Researcher: The target is an archaeal HTH dtxR-type domain-containing protein: MRKAKDYLLTIYTLQRKYKVARVRDVANYLGLTKAAVTITVKGLVRRGLVKHERYSYIELTPQGESLAVPLYTSAQRLAAIFRELGMSSAIARSTAEYIVVSAPGNVLSQFLTALEAFKKGG

The starting nanobody, numbered sequentially like the target, is: QVQLQESGGGLVQAGGSLRLSCAASGYTSSGDAMGWYRQAPGKEREFVAAIYPFVPAYYADSVKGRFTISRDNAKNTVYLQMNSLKPEDTAVYYCAALDLDRGLTVYWGQGTQVTVSS

In silico complex, binder last:
């Protein structure tokens, strides 16, 4: 079962890349069925994190966007570090996204701080 | 539970400045994000600014360059410095705590009124 963080990150990423996020695009990105995505998106609508009407795009609410921004920004920073370490762009992105949605915020904060300090000083 | 108390709202002339404060209690500051939202009469609540522990602060386009969010961890307080205020900035301003770890929950303050006269 996918976590809400994974969905918010994916919706924001798709919007930044293609201007819109559709159920089909989220399903393809996450490797899930459209039915599974629809169920989870309905839950996010009930929580006030996204808006989605039938046959329309999924839109982040202001609350959803403010939660998605740190996930997206962290994933971009971490993926950049992974690419410098020699990972392909696809692997760097997927690995960074996995870490970002799986780690608690304080753990992620310490991890990124340590990696950036090591990169600069080490 | 988390409690948020805003202060610093009021009436100010266009072009003026105001500093909002939000004191948080019952909340750890190191792993969480805090932000400001606003709601004008007859409009939906909109995002203003957020401060995060591990990435740069994020601002709505309408306030970028005029507003600055900052945090004093010793006081568990977040601030919103609002410069070059416009009548369009008139709204109730809400502090928010953003819990990224415990179900992506947003905790709201009671709000403080900001009125910018022309």
């Amino acid at each position: 079962m996918r976590k809400a963080k994974d969905y918010l990150l994916t919706i924001y990423t798709l919007q930044r890349k293609y201007k819109v996020a559709r159920v089909r695009d989220v399903a393809n990105y996450l490797g899930l069925t459209k039915a599974a995505v629809t169920i989870t998106v309905k839950g996010l609508v009930r929580r006030g994190l996204v808006k989605h009407e039938r046959y329309s795009y999924i839109e982040l609410t202001p609350q959803g966007e403010s939660l998605a921004v740190p996930l997206y920004t962290s994933a971009q920073r971490l993926a950049a570090i992974f690419r410098e370490l020699g990972m392909s762009s696809a692997i760097a992105r997927s690995t960074a996204e996995y870490i970002v949605v799986s780690a608690p915020g304080n753990v992620l904060s310490q991890f990124l701080t340590a990696l950036e300090a090591f990169k600069k000083g080490g | 539970q988390v409690q948020l108390q805003e202060s610093g709202g009021g009436l100010v002339q266009a072009g003026g400045s105001l500093r909002l404060s939000c004191a948080a209690s019952g909340y750890t500051s190191s792993g969480d994000a805090m932000g400001w939202y606003r709601q004008a009469p007859g409009k939906e609540r909109e995002f203003v600014a957020a401060i995060y522990p591990f990435v740069p602060a994020y601002y709505a386009d309408s306030v970028k360059g005029r507003f600055t969010i900052s945090r004093d961890n010793a006081k568990n307080t977040v601030y919103l410095q609002m410069n070059s205020l416009k009548p369009e900035d008139t709204a109730v301003y809400y502090c928010a705590a953003l819990d990224l770890d415990r179900g992506l929950t947003v905790y709201w303050g009671q709000g403080t009124q900001v009125t910018v006269s022309s």

Modeller: Every structure and binding outcome here comes from prediction rather than measurement.

Researcher: What do L100F and D101N do in the binder's CDR3?

Modeller: They are predicted to weaken binding greatly. Leu100 rests against target Leu67 and Pro70, and Asp101 forms a salt bridge with target Lys5. The variant has no reliable pose, so added bulk, lost charge or both could be responsible.

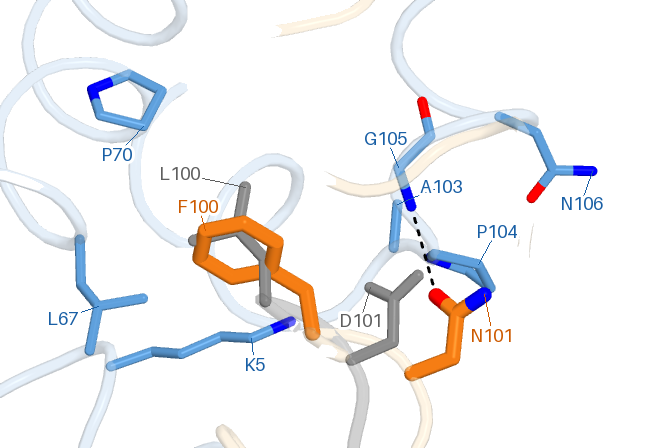
L100F and D101N near target Lys5, Leu67 and Pro70, with old side chains gray, new ones orange and target residues blue. The close-ups each come from a single predicted structure, whose polar contacts are dashed; the text counts only contacts that most of the models share.

Researcher: And L104D, in the same loop?

Modeller: That is expected to help, and becomes the incumbent. Leucine lies against target Ala4, Lys5, Leu8, Leu49 and Leu67, whereas aspartate pairs with target Arg47. Binder Arg102 also gains a backbone hydrogen bond to that arginine. These polar contacts apparently outweigh the lost packing.

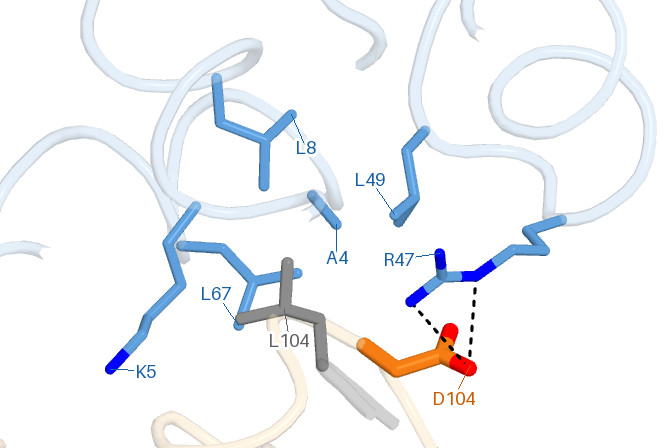
L104D beside target Leu8, Arg47 and Leu67.

Researcher: What about adding only D101N?

Modeller: It is predicted to weaken binding. Asparagine keeps the hydrogen bond to target Gly105's backbone but loses contact with target Pro104, which may explain the setback.

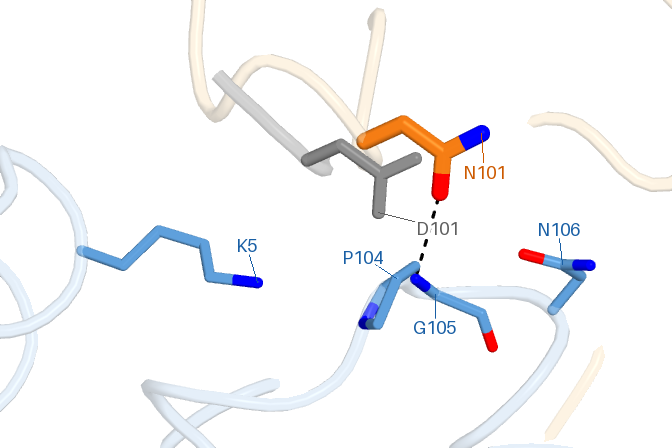
D101N near target Pro104 and Gly105.

Researcher: Take F54L and Y58F in CDR2, with L98F and D104Y in CDR3.

Modeller: These are expected to hurt badly, leaving no dependable pose. They remove Tyr58's hydroxyl, a hydrogen-bonding partner for target Glu65, the charge facing target Arg47, and Phe54's ring beside target Leu108. Their effects cannot be separated.

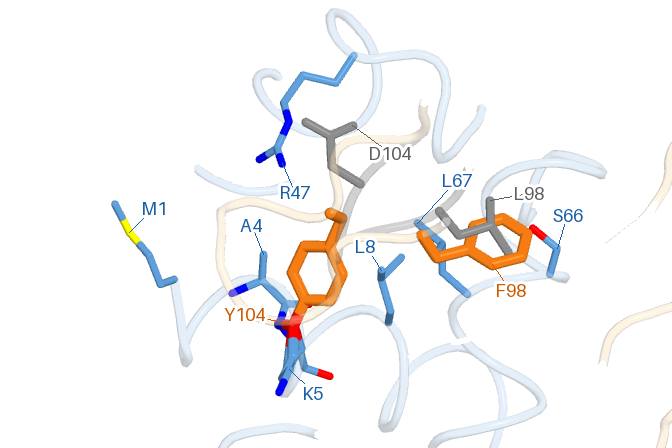
D104Y and L98F with target Arg47, Ser66 and Leu67.

Researcher: How do L100P, D101L and G103E fare?

Modeller: Predicted binding is much weaker, with no clear placement. In the incumbent, Leu100 touches target Pro70, while Asp101 and Gly103 hydrogen-bond to target Gly105 and Arg47. Adding proline and removing glycine may distort the loop, and leucine's side chain cannot hydrogen-bond.

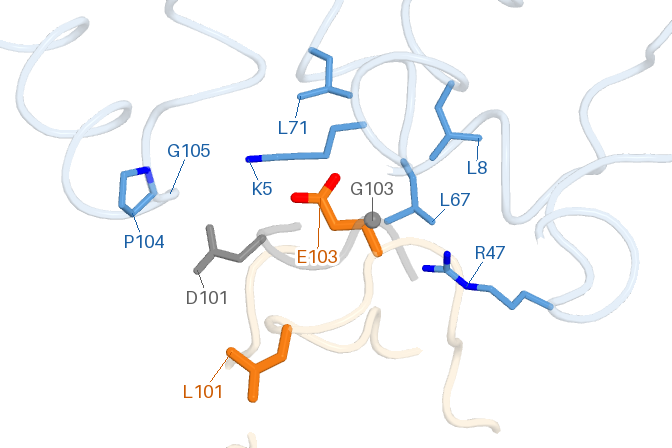
G103E and D101L laid onto the incumbent's pose, near target Arg47 and Gly105.

Researcher: Y58R with V106I?

Modeller: The pair is expected to hurt severely. Tyr58 contacts target Glu65 and Val69, while Val106 has no steady partner. Arginine might seem suited to a glutamate, but the pose is too uncertain to explain the result.

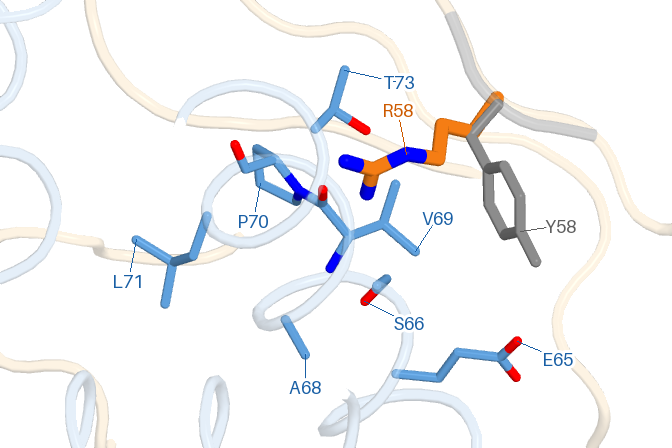
Y58R overlaid on the incumbent's pose, beside target Glu65 and Val69.

Researcher: Consider Y52M in CDR2, plus D99N, D101L and D104Q.

Modeller: A large weakening is predicted, and no trustworthy pose emerges. Methionine cannot reproduce Tyr52's hydrogen bond to target Ser66's backbone, and glutamine lacks the charge that pairs Asp104 with target Arg47. Either loss could contribute.

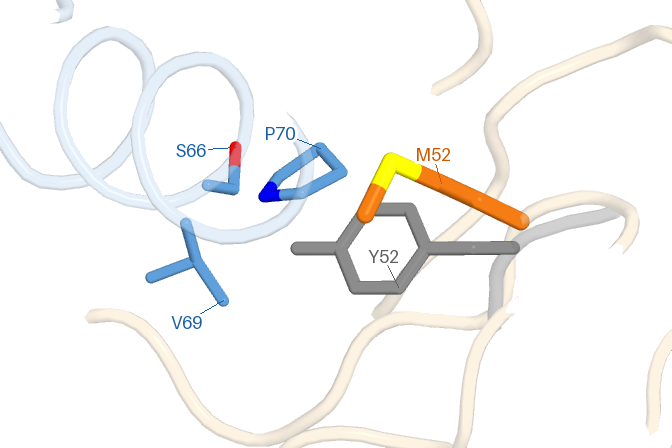
Y52M on the incumbent's pose, with target Ser66, Val69 and Pro70.

Researcher: What if CDR2 takes P53K, F54Y and P56V?

Modeller: That is expected to hurt greatly, leaving the placement unresolved. Phe54 lies against target Leu108 and Ser109, where a hydroxyl may fit poorly. The prolines make little contact but may hold the loop's shape.

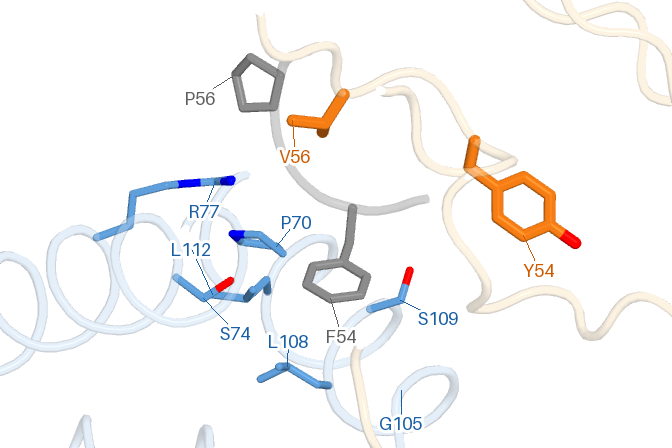
F54Y and P56V on the incumbent's pose, near target Arg77, Leu108 and Ser109.

Researcher: And Y52D, Y58R and G103D?

Modeller: They are predicted to weaken binding sharply. Both binder tyrosines cover target Val69, and charged replacements may suit that nonpolar surface less well. Without a credible pose, no single mutation can be blamed.

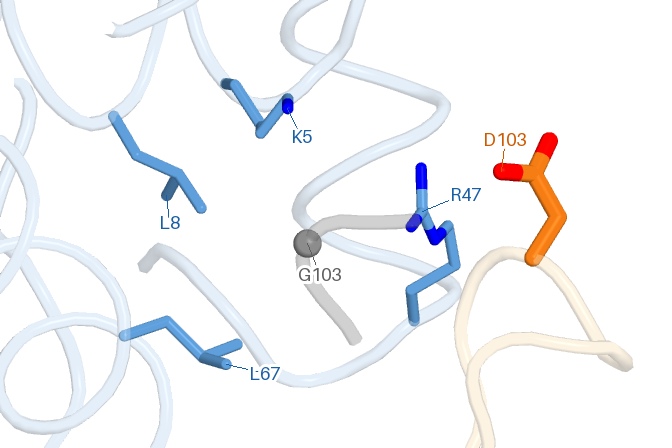
G103D on the incumbent's pose, near target Lys5 and Arg47.

Researcher: What happens with Y58T, D99G and G103R?

Modeller: Much weaker binding is predicted, with no settled arrangement. Threonine lacks Tyr58's reach toward target Glu65, and replacing Gly103 with arginine could bring a repelling charge near target Arg47.

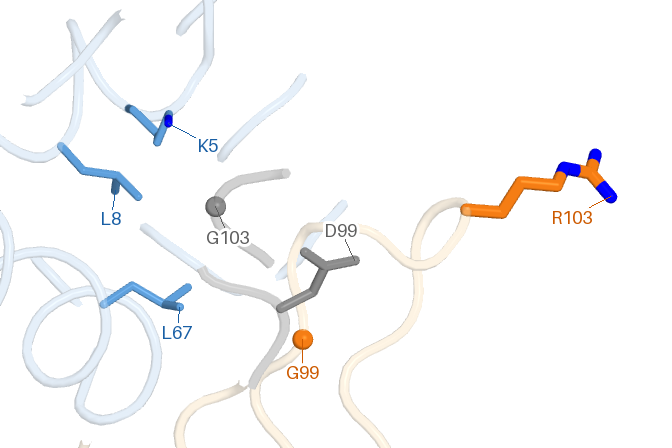
G103R and D99G on the incumbent's pose, with target Lys5, Leu8 and Leu67.

Researcher: Y58R alongside L100F?

Modeller: This is expected to hurt considerably. It alters Tyr58 against target Glu65 and Val69, and Leu100 against target Pro70. The new contacts are too uncertain to reveal why.

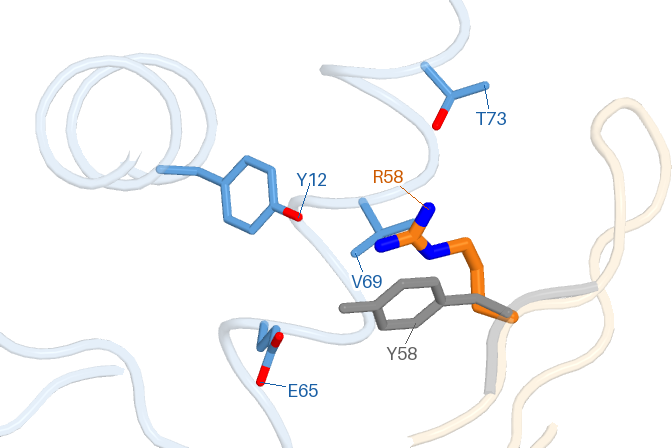
Y58R on the incumbent's pose, near target Glu65, Val69 and Thr73.

Researcher: Y58R alongside D101N?

Modeller: This is predicted to strengthen binding, and both mutations join the incumbent. Arg58 keeps contact with target Val69 but loses Glu65. Asn101 retains its hydrogen bond to target Gly105 and adds one from its backbone to target Lys5. D101N alone is expected to hurt, as is every earlier variant containing Y58R, so the benefit seems to depend on the combination.

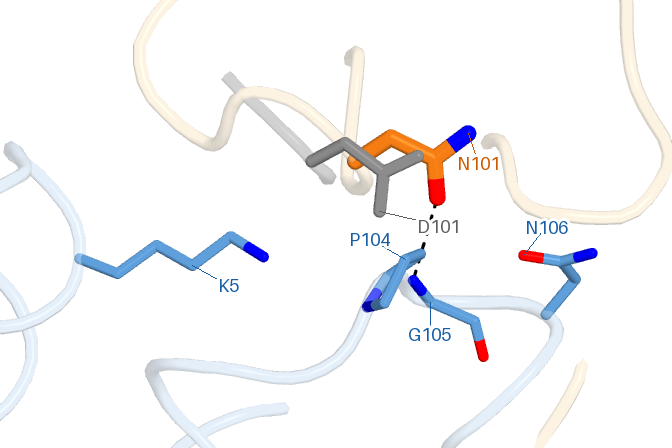
D101N with target Lys5 and Gly105.

Researcher: How about D32N in CDR1, with R102G, G103D and D104P?

Modeller: Together they are expected to help, and all carry forward. Asp103 takes over the salt bridge to target Arg47, while binder Pro104 settles against target Ala4, Lys5, Leu8 and Leu67. Losing Arg102 removes a positive charge near target Arg47; position 32 makes no steady contact either way. The loop now serves both the charge and the hydrophobic patch, a plausible source of the gain.

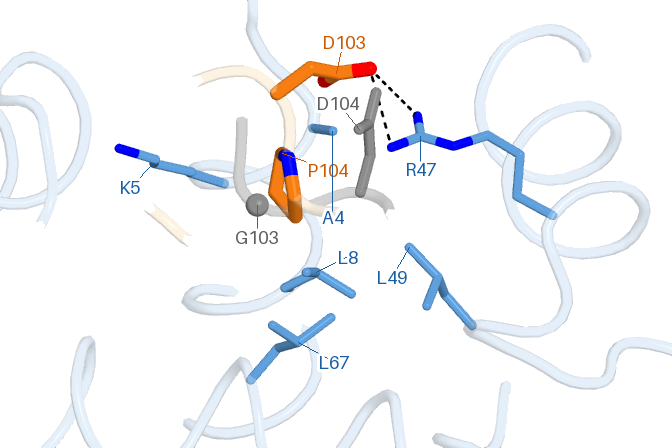
D104P and G103D beside target Leu8, Arg47 and Leu67.

Researcher: What do V55A and V106I do?

Modeller: They are predicted to weaken binding. Binder position 55 still touches target Thr73, and 106 still meets target Gln63 and Leu67. Tyr52 loses its hydrogen bond to target Ser66, but other contacts appear, so the cause is unclear.

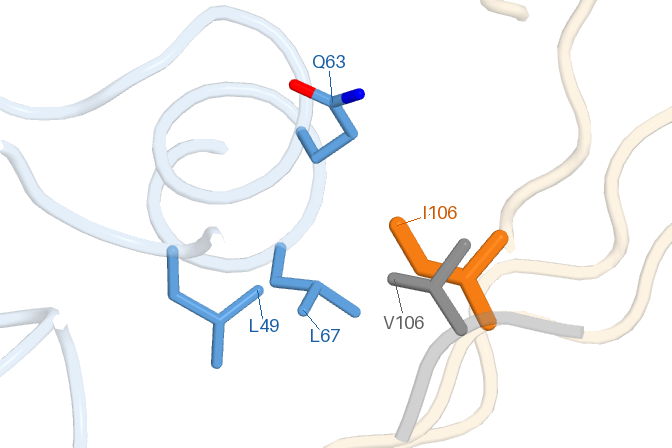
V106I beside target Gln63 and Leu67.

Researcher: And P53Y with P104F?

Modeller: Predicted binding weakens markedly. Phe104 still covers the hydrophobic patch, reaching target Leu71, but binder Leu100 loses target Lys5 and Leu67. Tyr53 only grazes target Ser109, where proline sits closely. Removing both prolines may unsettle the loops.

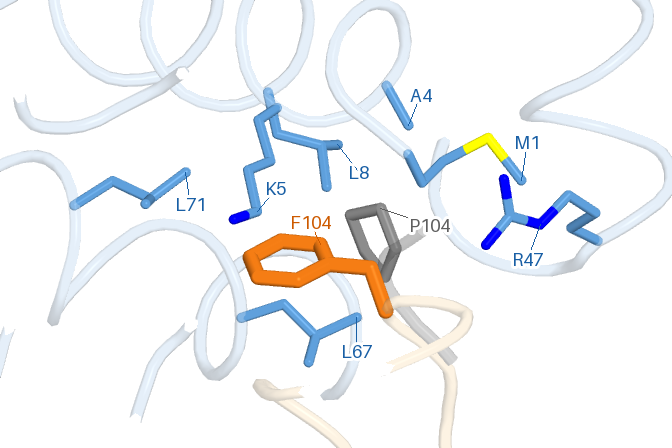
P104F among target Lys5, Leu8, Leu67 and Leu71.

Researcher: Consider P53S, L98F and D103Y.

Modeller: These are expected to hurt substantially. Phe98 extends leucine's contact with target Ser66 to Gln63 and Leu67, but Ser53 scarcely reaches target Ser109. Target Arg47 loses both its salt bridge with Asp103 and its hydrogen bond to binder Pro104's backbone, a likely cost that Tyr103's packing does not repay.

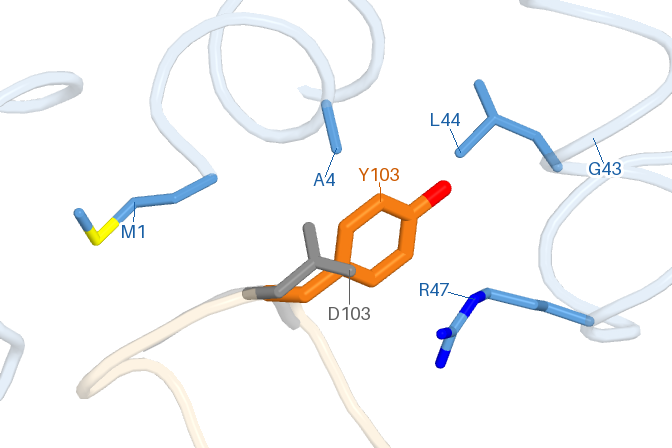
D103Y near target Ala4 and Arg47.

Researcher: What about V55A, L98F and V106I?

Modeller: They are predicted to strengthen binding, and become the incumbent. Since V55A and V106I alone are expected to hurt, L98F makes the difference in this setting. Its contacts do not show why: phenylalanine, like leucine, touches target Ser66. The larger ring may adjust the fit, as binder Ala33 gains target Pro70 and Tyr37 hydrogen-bonds to target Pro62's backbone.

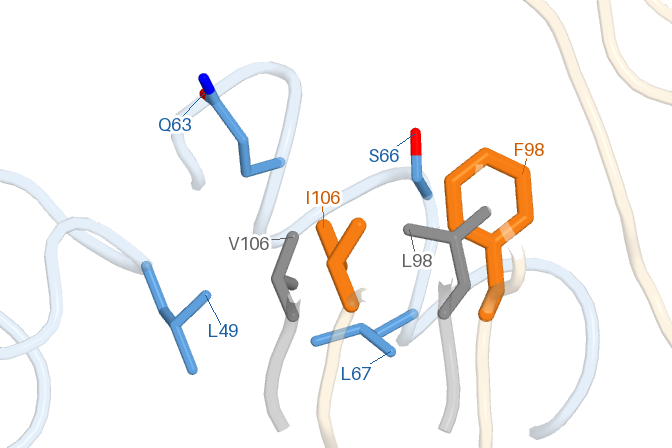
V106I and L98F with target Gln63, Ser66 and Leu67.

Researcher: How do Y52R, L100G and I106F fare?

Modeller: Far weaker binding is predicted, without a reliable pose. Tyr52 and Leu100 both cover target Pro70, and Ile106 meets target Gln63 and Leu67. Added charge, a missing side chain or extra bulk could each disrupt that packing.

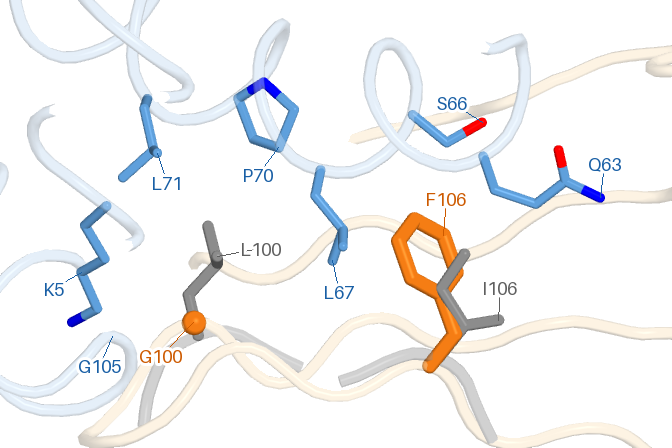
L100G and I106F on the incumbent's pose, near target Gln63, Leu67 and Pro70.

Researcher: And F98I with D103G?

Modeller: They are expected to hurt greatly, leaving the placement uncertain. The ring against target Ser66 and the charge facing target Arg47 disappear together, so either could matter.

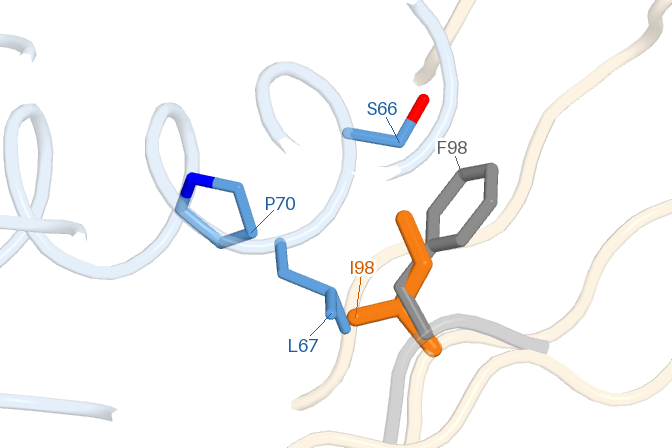
F98I near target Ser66 and Leu67.

Researcher: Which design comes out best?

Modeller: The one carrying D32N, V55A, Y58R, L98F, D101N, R102G, G103D, L104P and V106I. It has a confidently modelled interface and is predicted to bind far more strongly than the start: QVQLQESGGGLVQAGGSLRLSCAASGYTSSGNAMGWYRQAPGKEREFVAAIYPFAPARYADSVKGRFTISRDNAKNTVYLQMNSLKPEDTAVYYCAAFDLNGDPTIYWGQGTQVTVSS

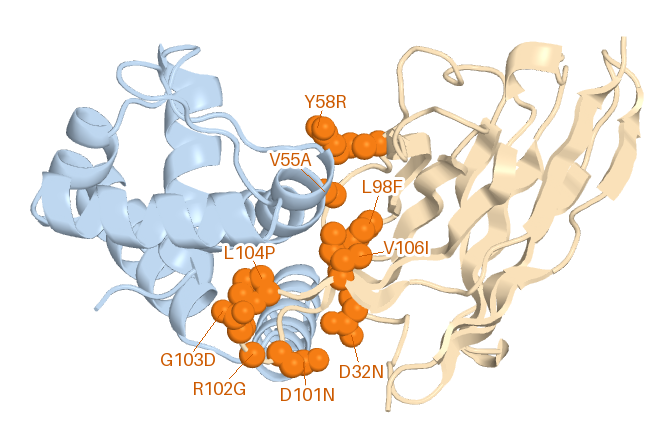
The final complex, with target pale blue, binder pale orange and side chains that differ from the start as orange spheres.

Researcher: What does this target want from a binder?

Modeller: The predictions favor an acidic CDR3 residue facing target Arg47, best arranged as Asp103 followed by a compact proline against target Ala4, Leu8 and Leu67. Along the target helix from Pro62 to Thr73, they favor aromatic Tyr37, Tyr52 and Phe98, aliphatic Leu100 and Ile106, and small Ala55. Binder Phe54 covers target Ser109 and Leu112.

Arg58, which forms a salt bridge with target Glu65 in the final design, is favored together with Asn101, which hydrogen-bonds to the backbone of target Gly105 and Asn106.

The predictions disfavor variants that remove the acid facing target Arg47 or replace binder Tyr52, Pro53, Phe54 or Leu100, although that evidence comes from combined mutations. They also favor judging mutations in context, since one expected to hurt alone can belong to a pair expected to help.